# Nanobody mutations at a helical face of HrpB7

The target was HrpB7, a type III secretion protein from Burkholderia. Its site consisted of two helical stretches and the loop between them, with hydrophobic side chains lying beside charged and polar ones.

Target sequence: MADANRHRIAALAHANARRIREIDSWRGELAARHDERAGLLARRAAKVGQIDGETRVIDGYQARVAQMTGSSEGFSIDAFNQCVRYIGVVTDRRRAMVAELAQLDGLIQGVDSEIARIQRDIARNTQRIDQCSERIAAIRQAIDLAREDAQDEENEEIATSRFIRARAAQG

Starting nanobody (VHH): QVQLQESGGGLVQPGGSLRLSCAASGDISRALGSGWYRQSPGKQRELVATIVNVFGTAHVYSVKGRFTISRENAKNAWYLQMNSLKPEDTGVYYCHAIWGPNDDSWGQGTQVTVSS

The two are predicted to dock like this:
């Protein structure tokens, strides 16, 4: 009976130790994923800056075209069409940058999904550890109660023996 | 190569109106610019109006307030509405489209004559 309970506690403790090691491993992986996410966000911010720069170039050429058509001075059609062609070039370049930004967003979403999965695994093992620890405590309490019962029985035997010896000495 | 064909030119009295049409053989929704130019006798070709496409938004640039440019992508066509015509508007009107940095098309032109 006592040996079986000790084996049960040992098995449960071994399972908890394994789960703690898994959580530690997952926390390491989580840190790596956060570092990866930070790198991707930095790349994303740089690309946004590049896109903003191209937008300002386009705005400048649009303003120049508007000035040409709004002025009474008259401008050559070659100069006007060159502005329009360049707006097209910058627009294509910006479009490619926007596509790259979308790819970065997809990568960030994937990393976020992995982070969420790891967090859920950690939470699940934490719950299992708690449940297992409660079982160990219950088994230990049962052992303690049995020890108290045996001690109380020994104390009653001692008191009875003293009573018997006290009566014999009187007598 | 995308081809352009003008129509709608002719003889009109001062104060009158004309509507020019440009029909394209290809998809005009991809055009960077779709415009109208004119060449008066003895003068160089000049811009009248154009529509420039920036990220799916059409931006209209017109030199003359009497002239209005419009575009129908579904019909692969754009138009020039000319109102309050004056003799100085006489000339050959050309449609023009810019498809890419080194890719553009010109129509053969349509004659507009404003005379009493």
């Amino acid at each position: 009976m006592a040996d079986a309970n000790r084996h049960r506690i040992a098995a449960l403790a071994h399972a908890n130790a394994r789960r703690i090691r898994e959580i530690d491993s997952w926390r390491g992986e989580l840190a790596a994923r956060h570092d990866e996410r930070a790198g991707l966000l930095a790349r994303r911010a740089a690309k946004v800056g590049q896109i903003d720069g191209e937008t300002r170039v386009i705005d400048g050429y649009q303003a120049r075209v508007a000035q040409m058509t709004g002025s009474s001075e008259g401008f050559s059609i070659d100069a006007f069409n060159q502005c329009v062609r360049y707006i097209g070039v910058v627009t294509d370049r910006r479009r490619a940058m926007v596509a790259e930004l979308a790819q970065l967003d997809g990568l960030i979403q994937g990393v976020d999904s992995e982070i969420a999965r790891i967090q859920r695994d950690i939470a699940r093992n934490t719950q299992r550890i708690d449940q297992c620890s409660e079982r160990i405590a219950a088994i230990r309490q049962a052992i303690d109660l049995a020890r108290e019962d045996a001690q109380d029985e020994e104390n009653e035997e001692i008191a009875t023996s003293r009573f018997i010896r006290a009566r014999a000495a009187q007598g | 190569q995308v081809q352009l064909q003008e129509s709608g030119g002719g003889l009109v009295q001062p104060g009158g109106s004309l509507r020019l049409s440009c029909a394209a053989s290809g998809d005009i929704s991809r055009a960077l610019g779709s415009g109208w130019y004119r060449q008066s006798p003895g003068k160089q070709r000049e811009l009248v109006a154009t529509i420039v496409n920036v990220f799916g938004t059409a931006h209209v640039y017109s030199v003359k307030g009497r002239f209005t440019i419009s575009r129908e992508n579904a019909k692969n066509a754009w138009y020039l509405q000319m109102n309050s015509l004056k003799p100085e508007d006489t000339g050959v009107y050309y449609c023009h489209a810019i498809w890419g940095p080194n890719d553009d098309s010109w129509g053969q032109g349509t004659q507009v004559t404003v005379s009493s």

Residues are numbered sequentially along each chain, not by an antibody scheme. All structures and binding effects here were computed, and would need experiments to confirm them.

## The three CDR loops

The first mutant combined Leu32→Ile in the binder's CDR1 with Val54→Pro in CDR2. Leu32 had rested on target Gly88, and Val54 on target Gln62 and Ile87. The pair was expected to reduce affinity and was dropped. No reliable pose emerged. Proline may have distorted CDR2, but its effect could not be separated from the isoleucine's.

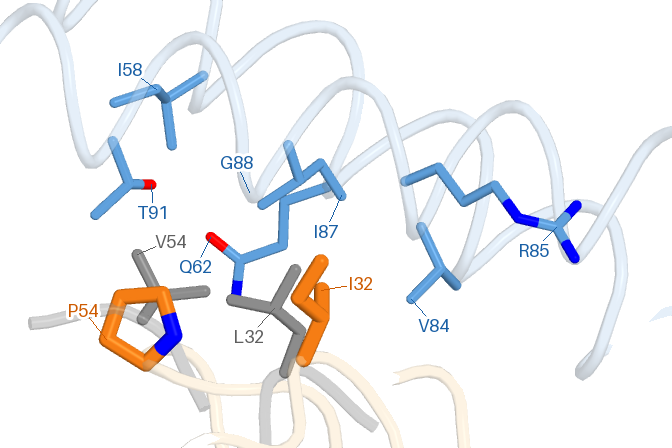
Leu32→Ile and Val54→Pro, with old side chains in gray, new ones in orange, and target residues including Gln62, Ile87 and Gly88 in blue. Only one of the repeated predictions is pictured each time, with dashes for its possible hydrogen bonds; some don't hold up in repeat predictions, and the text doesn't count them.

Gly100→Ser changed a CDR3 residue that had no lasting contact with the target. The result was a predicted gain, and this mutant became the working design. Serine did not engage the target either, so the contacts left the gain unexplained.

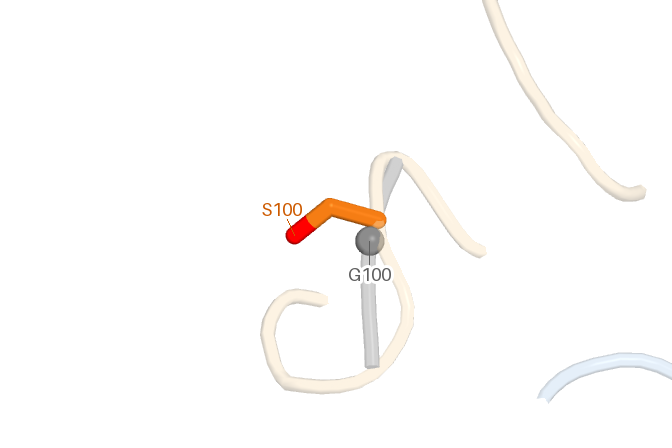
Gly100→Ser, with no target residue near enough to draw.

Ser100→Arg and Asp104→Asn came together in CDR3, where Ser100 had no steady partner and Asp104 formed a salt bridge with target Arg85. A large predicted loss followed, and both were discarded. The binder could not be placed with confidence. Removing a negative charge while adding a positive one plausibly made the loop a poor match for that arginine.

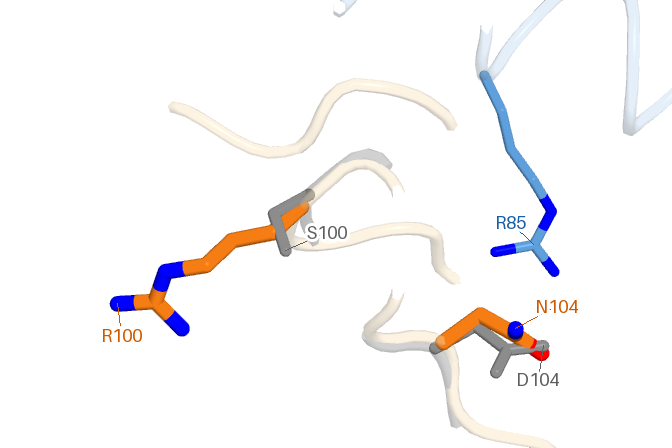
Ser100→Arg and Asp104→Asn laid onto the earlier pose, beside target Arg85.

## CDR2 and the hydrophobic face

Val52→Ile enlarged a CDR2 side chain that sat against target Val84. The mutant was a poorer predicted binder and was not kept. Isoleucine reached target Val65 and Phe80 as well as Val84, but binder Val63 lost its contact with target Phe75. The extra bulk may have disturbed how the surrounding surfaces fitted together.

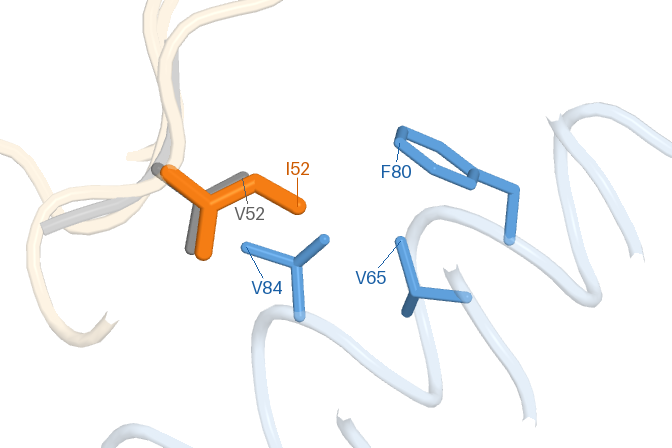
Val52→Ile among target Val65, Phe80 and Val84.

Phe55→Tyr in CDR2 was paired with Asp103→Tyr in CDR3. Phe55 had lain against target Ile58, Thr91 and Arg94, whereas Asp103 had no regular partner. This combination was expected to enhance affinity, and both mutations joined Ser100 in the working design. Tyr55 still met target Ile58 and Arg94, though no longer Thr91, and Tyr103 made no stable contact. Nothing in these contacts showed which mutation helped, or why.

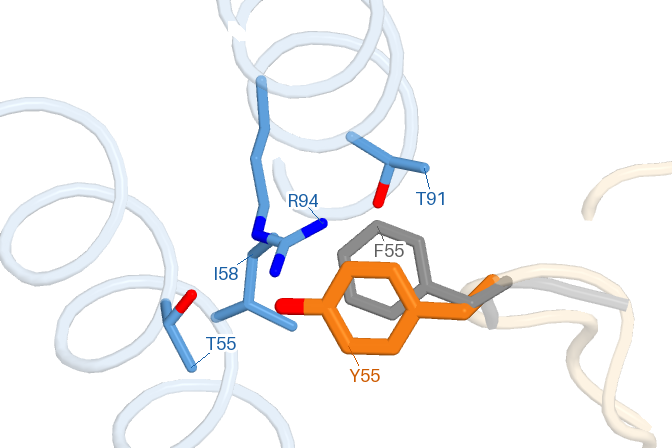
Phe55→Tyr with target Thr55, Ile58, Thr91 and Arg94.

Val54→Ala shortened the CDR2 side chain that leaned on target Gln62 and Ile87. Predicted affinity fell, so valine stayed. Alanine only grazed target Ile58, Gln62, Ile87 and Thr91. Binder Tyr55 gained a hydrogen bond to target Asp59, but this apparently did not make up for the packing of valine's branched side chain.

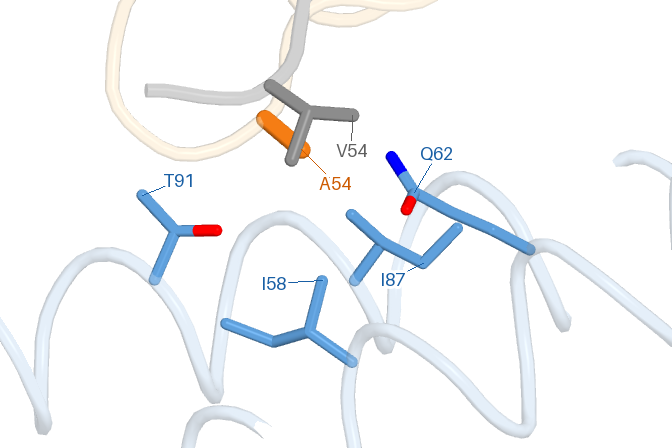
Val54→Ala facing target Ile58, Gln62, Ile87 and Thr91.

## Around target Val84 and Arg85

The next mutant carried Leu32→Tyr, Tyr55→Ile and Tyr103→Asp. Leu32 had touched target Gly88, Tyr55 had touched target Ile58 and Arg94, and Tyr103 had no steady contact. Predicted affinity was essentially unchanged, and the working design stood.

Tyr32 spread across target Arg85, Gly88, Val89 and Asp92, hydrogen bonding to the last, while Asp103 brushed Arg85. CDR2 changed partners: Ile55 took target Gln62 and Ile87 from binder Val54, which moved to target Thr91. Binder Ala58 and Val60 picked up target Thr69 and Phe75, respectively, and binder Tyr61 left target Val65. Gains and losses may have cancelled.

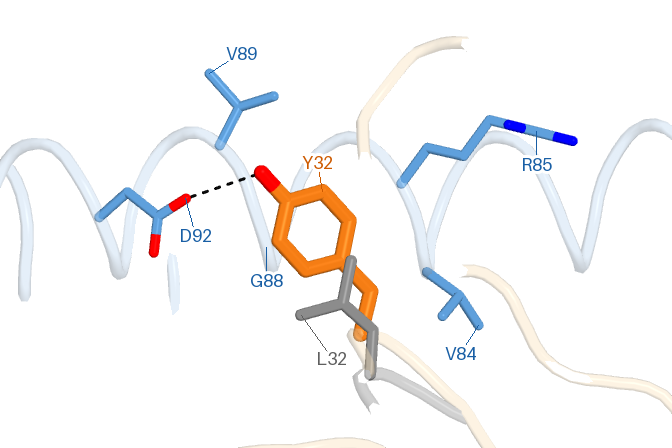
Leu32→Tyr beside target Val84, Arg85, Gly88, Val89 and Asp92.

Ile98→His replaced a CDR3 residue nestled against target Asn81, Val84 and Arg85. This mutant was expected to be a weaker binder and was set aside. Histidine kept the first two contacts but lost Arg85, and binder Asp104 lost its salt bridge to the same arginine, although binder Pro101 gained a contact with target Gly88. The aliphatic isoleucine probably fitted this patch better than a flat, polar ring.

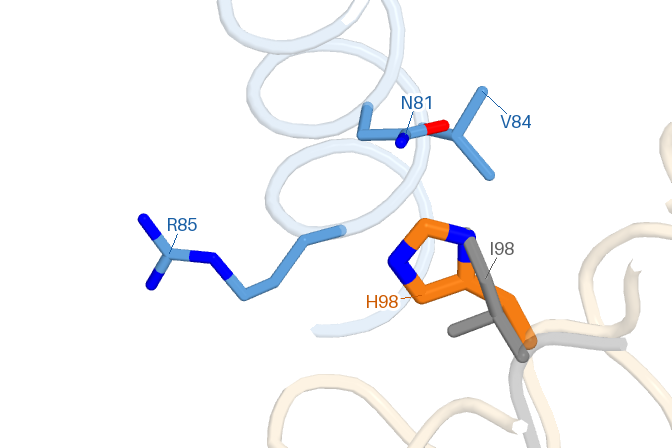
Ile98→His against target Asn81, Val84 and Arg85.

Ser34→Met in CDR1 was tested with Val52→Ile. Ser34 had no persistent target contact, and Val52 rested on target Val84. The outcome was a predicted loss, and neither mutation was retained. Met34 found no partner, while Ile52 touched target Val65 and Val84. The result agreed with that of Ile52 alone, leaving methionine's effect unclear.

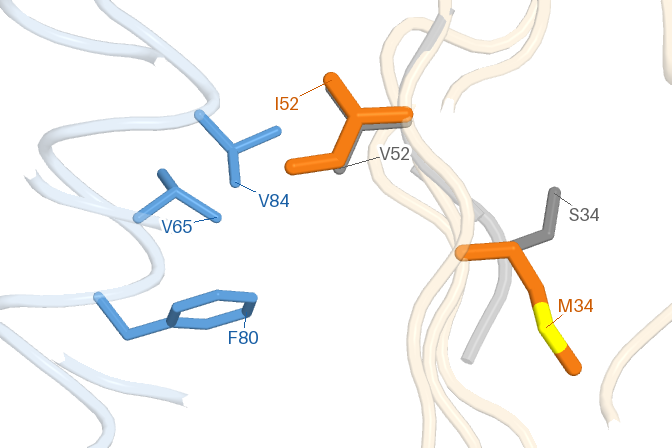
Ser34→Met and Val52→Ile, with target Val65, Phe80 and Val84.

Val52→Ile was then combined with Tyr55→Ile, changing the residues that met target Val84 and target Ile58 and Arg94, respectively. The mutant was a far poorer predicted binder and was rejected. Ile52 contacted target Val65, Phe80 and Val84, while Ile55 moved to target Gln62, Val65 and Ile87. Neighbouring contacts shifted much as they had with the earlier Ile55, and binder Tyr61 now lost both Val65 and Ala66 of the target. Two isoleucines converging on Val65 may have crowded out this framework tyrosine.

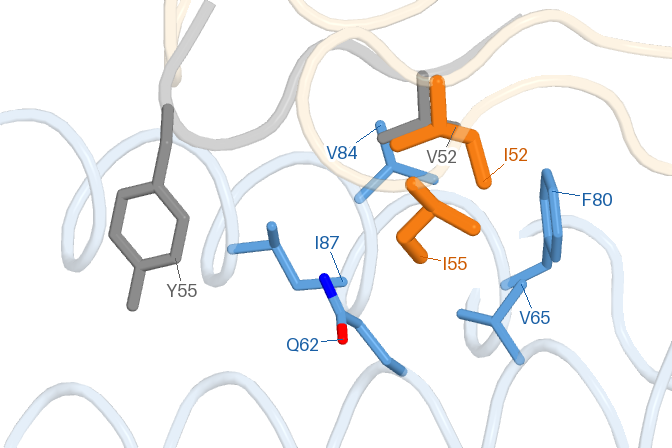
Val52→Ile and Tyr55→Ile near target Gln62, Val65, Phe80, Val84 and Ile87, with the old binder laid onto the new pose.

Asp104→Phe put an aromatic ring in place of the carboxylate that paired with target Arg85. It was expected to reduce affinity sharply, so aspartate remained. The model gave no dependable pose. Phenylalanine cannot form a salt bridge, and together with the Asn104 mutant this suggested that the negative charge mattered.

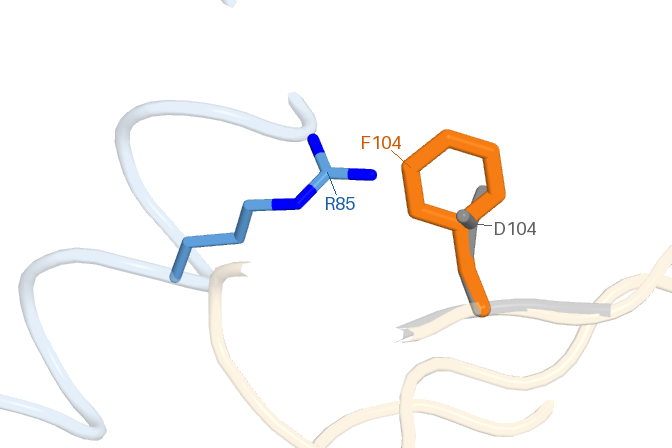
Asp104→Phe laid onto the earlier pose, next to target Arg85.

## Along the target helix from Asn81 to Arg95

Leu32→Tyr, Tyr55→Leu and Ala58→Asp were made together. Leu32 had contacted target Gly88, Tyr55 had contacted target Ile58 and Arg94, and the binder's Ala58, in CDR2, had no steady partner. The mutant was expected to be a stronger binder, and all three mutations entered the working design.

Tyr32 again covered target Arg85, Gly88, Val89 and Asp92, with a hydrogen bond to Asp92. Glycine's lack of a side chain probably left room for the ring. Leu55 held on to target Ile58 and Arg94 and added a backbone hydrogen bond to target Thr91, while Asp58 made no lasting contact. Elsewhere, binder Tyr61 gained a hydrogen bond to target Gln62, and binder Arg30 came near the like-charged target Arg95. Leucine may have let the binder benefit from Tyr32 without rearranging CDR2, but no mutation was tested alone.

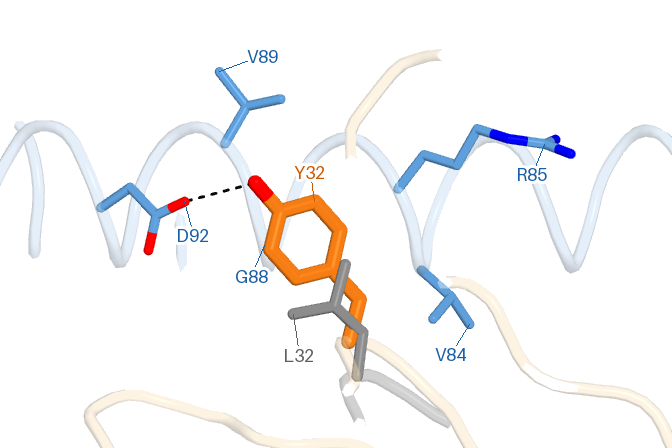
Leu32→Tyr with target Arg85, Gly88, Val89 and Asp92.

Ile98→Gly removed the CDR3 side chain that lay on target Asn81, Val84 and Arg85. The predicted loss was large, and isoleucine was kept. Glycine made no stable contact, and the hydrogen bonds from binder Leu55 to target Thr91 and from binder Tyr61 to target Gln62 also disappeared. Ile98 therefore seemed to steady the interface well beyond its own patch.

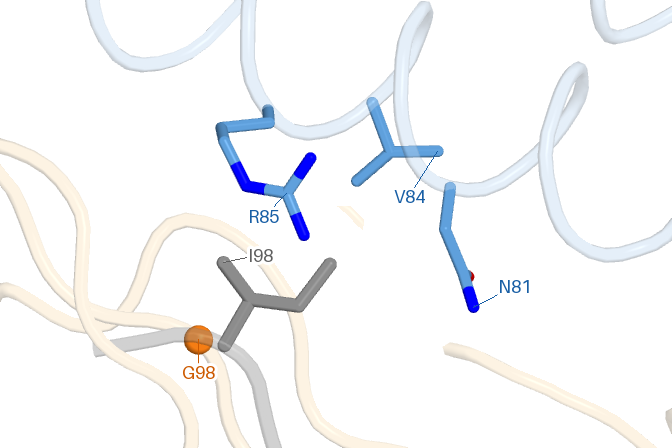
Ile98→Gly opposite target Asn81, Val84 and Arg85.

Another mutant combined Tyr32→Leu, Leu55→Gly and Asp58→Ala. Tyr32 had spanned target Arg85, Gly88, Val89 and Asp92, Leu55 had engaged target Ile58, Thr91 and Arg94, and Asp58 had no regular partner. Expected to be a much weaker binder, it was not carried forward. No convincing pose was found. It differed from the previous working design only in having glycine instead of tyrosine at position 55, which pointed to lost packing or added loop flexibility there.

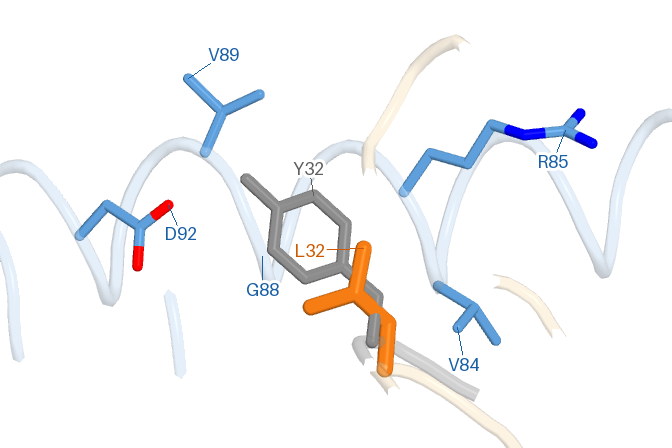
Tyr32→Leu near target Arg85, Gly88, Val89 and Asp92.

Tyr32→Glu with Leu55→Gly replaced both the ring over target Gly88 and the leucine against target Ile58 and Arg94. Predicted affinity dropped steeply, and the working design was unchanged. The pose was again uncertain. Glutamate may have been repelled by target Asp92, although Gly55 alone could have accounted for the loss.

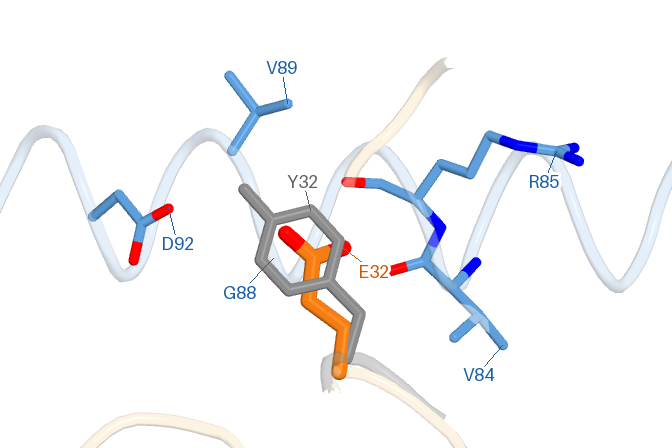
Tyr32→Glu laid onto the earlier pose, with target Arg85, Gly88, Val89 and Asp92.

Tyr32→Arg and Leu55→Thr altered the same two residues, which had hydrogen bonded to target Asp92 and Thr91, respectively. This was a far poorer predicted binder and was discarded. The nanobody adopted a different pose, with Arg32 against target Leu107 and Thr55 lacking a steady partner. Losing both sets of packing contacts probably destabilized the original arrangement.

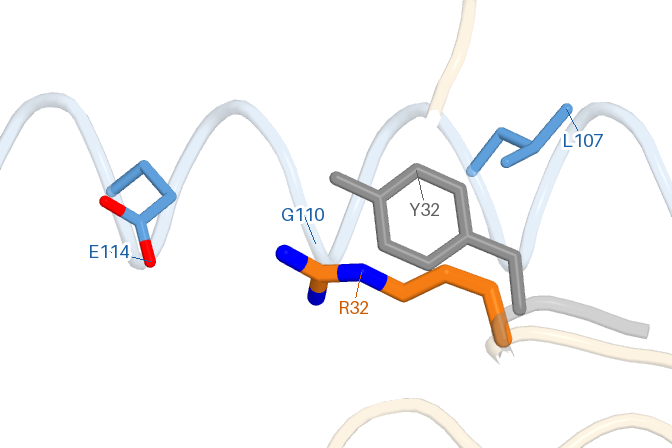
Tyr32→Arg near target Leu107, Gly110 and Glu114, with the old binder laid onto the new pose.

## The whole interface

The best design carried Leu32→Tyr, Phe55→Leu, Ala58→Asp, Gly100→Ser and Asp103→Tyr relative to the start. It was expected to be a much stronger binder than the starting nanobody, and its interface was modelled with moderate confidence.

Final sequence: QVQLQESGGGLVQPGGSLRLSCAASGDISRAYGSGWYRQSPGKQRELVATIVNVLGTDHVYSVKGRFTISRENAKNAWYLQMNSLKPEDTGVYYCHAIWSPNYDSWGQGTQVTVSS

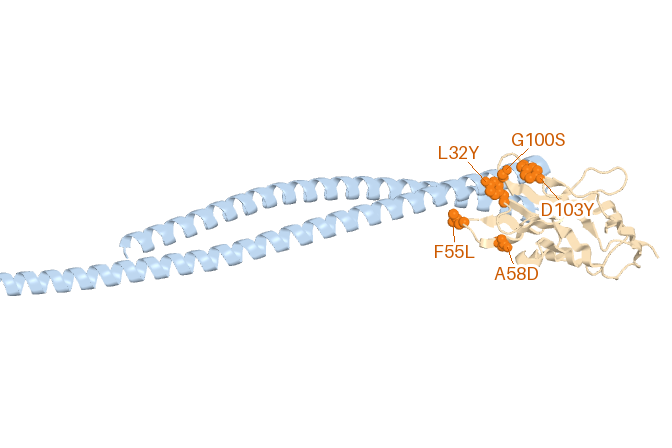
The final complex, with the target in pale blue, the binder in pale orange, and side chains that differ from the start as orange spheres.

For this site, the predictions favored an aliphatic Ile98 against target Asn81, Val84 and Arg85, with an acidic Asp104 paired to that arginine. In CDR2 they favored valines at positions 52 and 54, and a substantial side chain such as leucine at 55, reaching target Ile58 and Arg94. The best combination also placed Tyr32 over target Gly88, hydrogen bonded to Asp92. The binder's framework residues Tyr37, Arg45, Leu47, Tyr61 and Val63 covered the largely hydrophobic target surface from Gln62 to Asn81, but were never mutated. Binder Asp58, Ser100 and Tyr103 had no evident role in contacts.

The predictions disfavored removing the charge at binder position 104, histidine or glycine at 98, isoleucine at 52, alanine at 54 and glycine at 55. Proline at 54 and charged residues at 32 also fared poorly, though only in combinations. Touching more of the target did not by itself raise predicted affinity, and the favored designs largely preserved the packing already in place.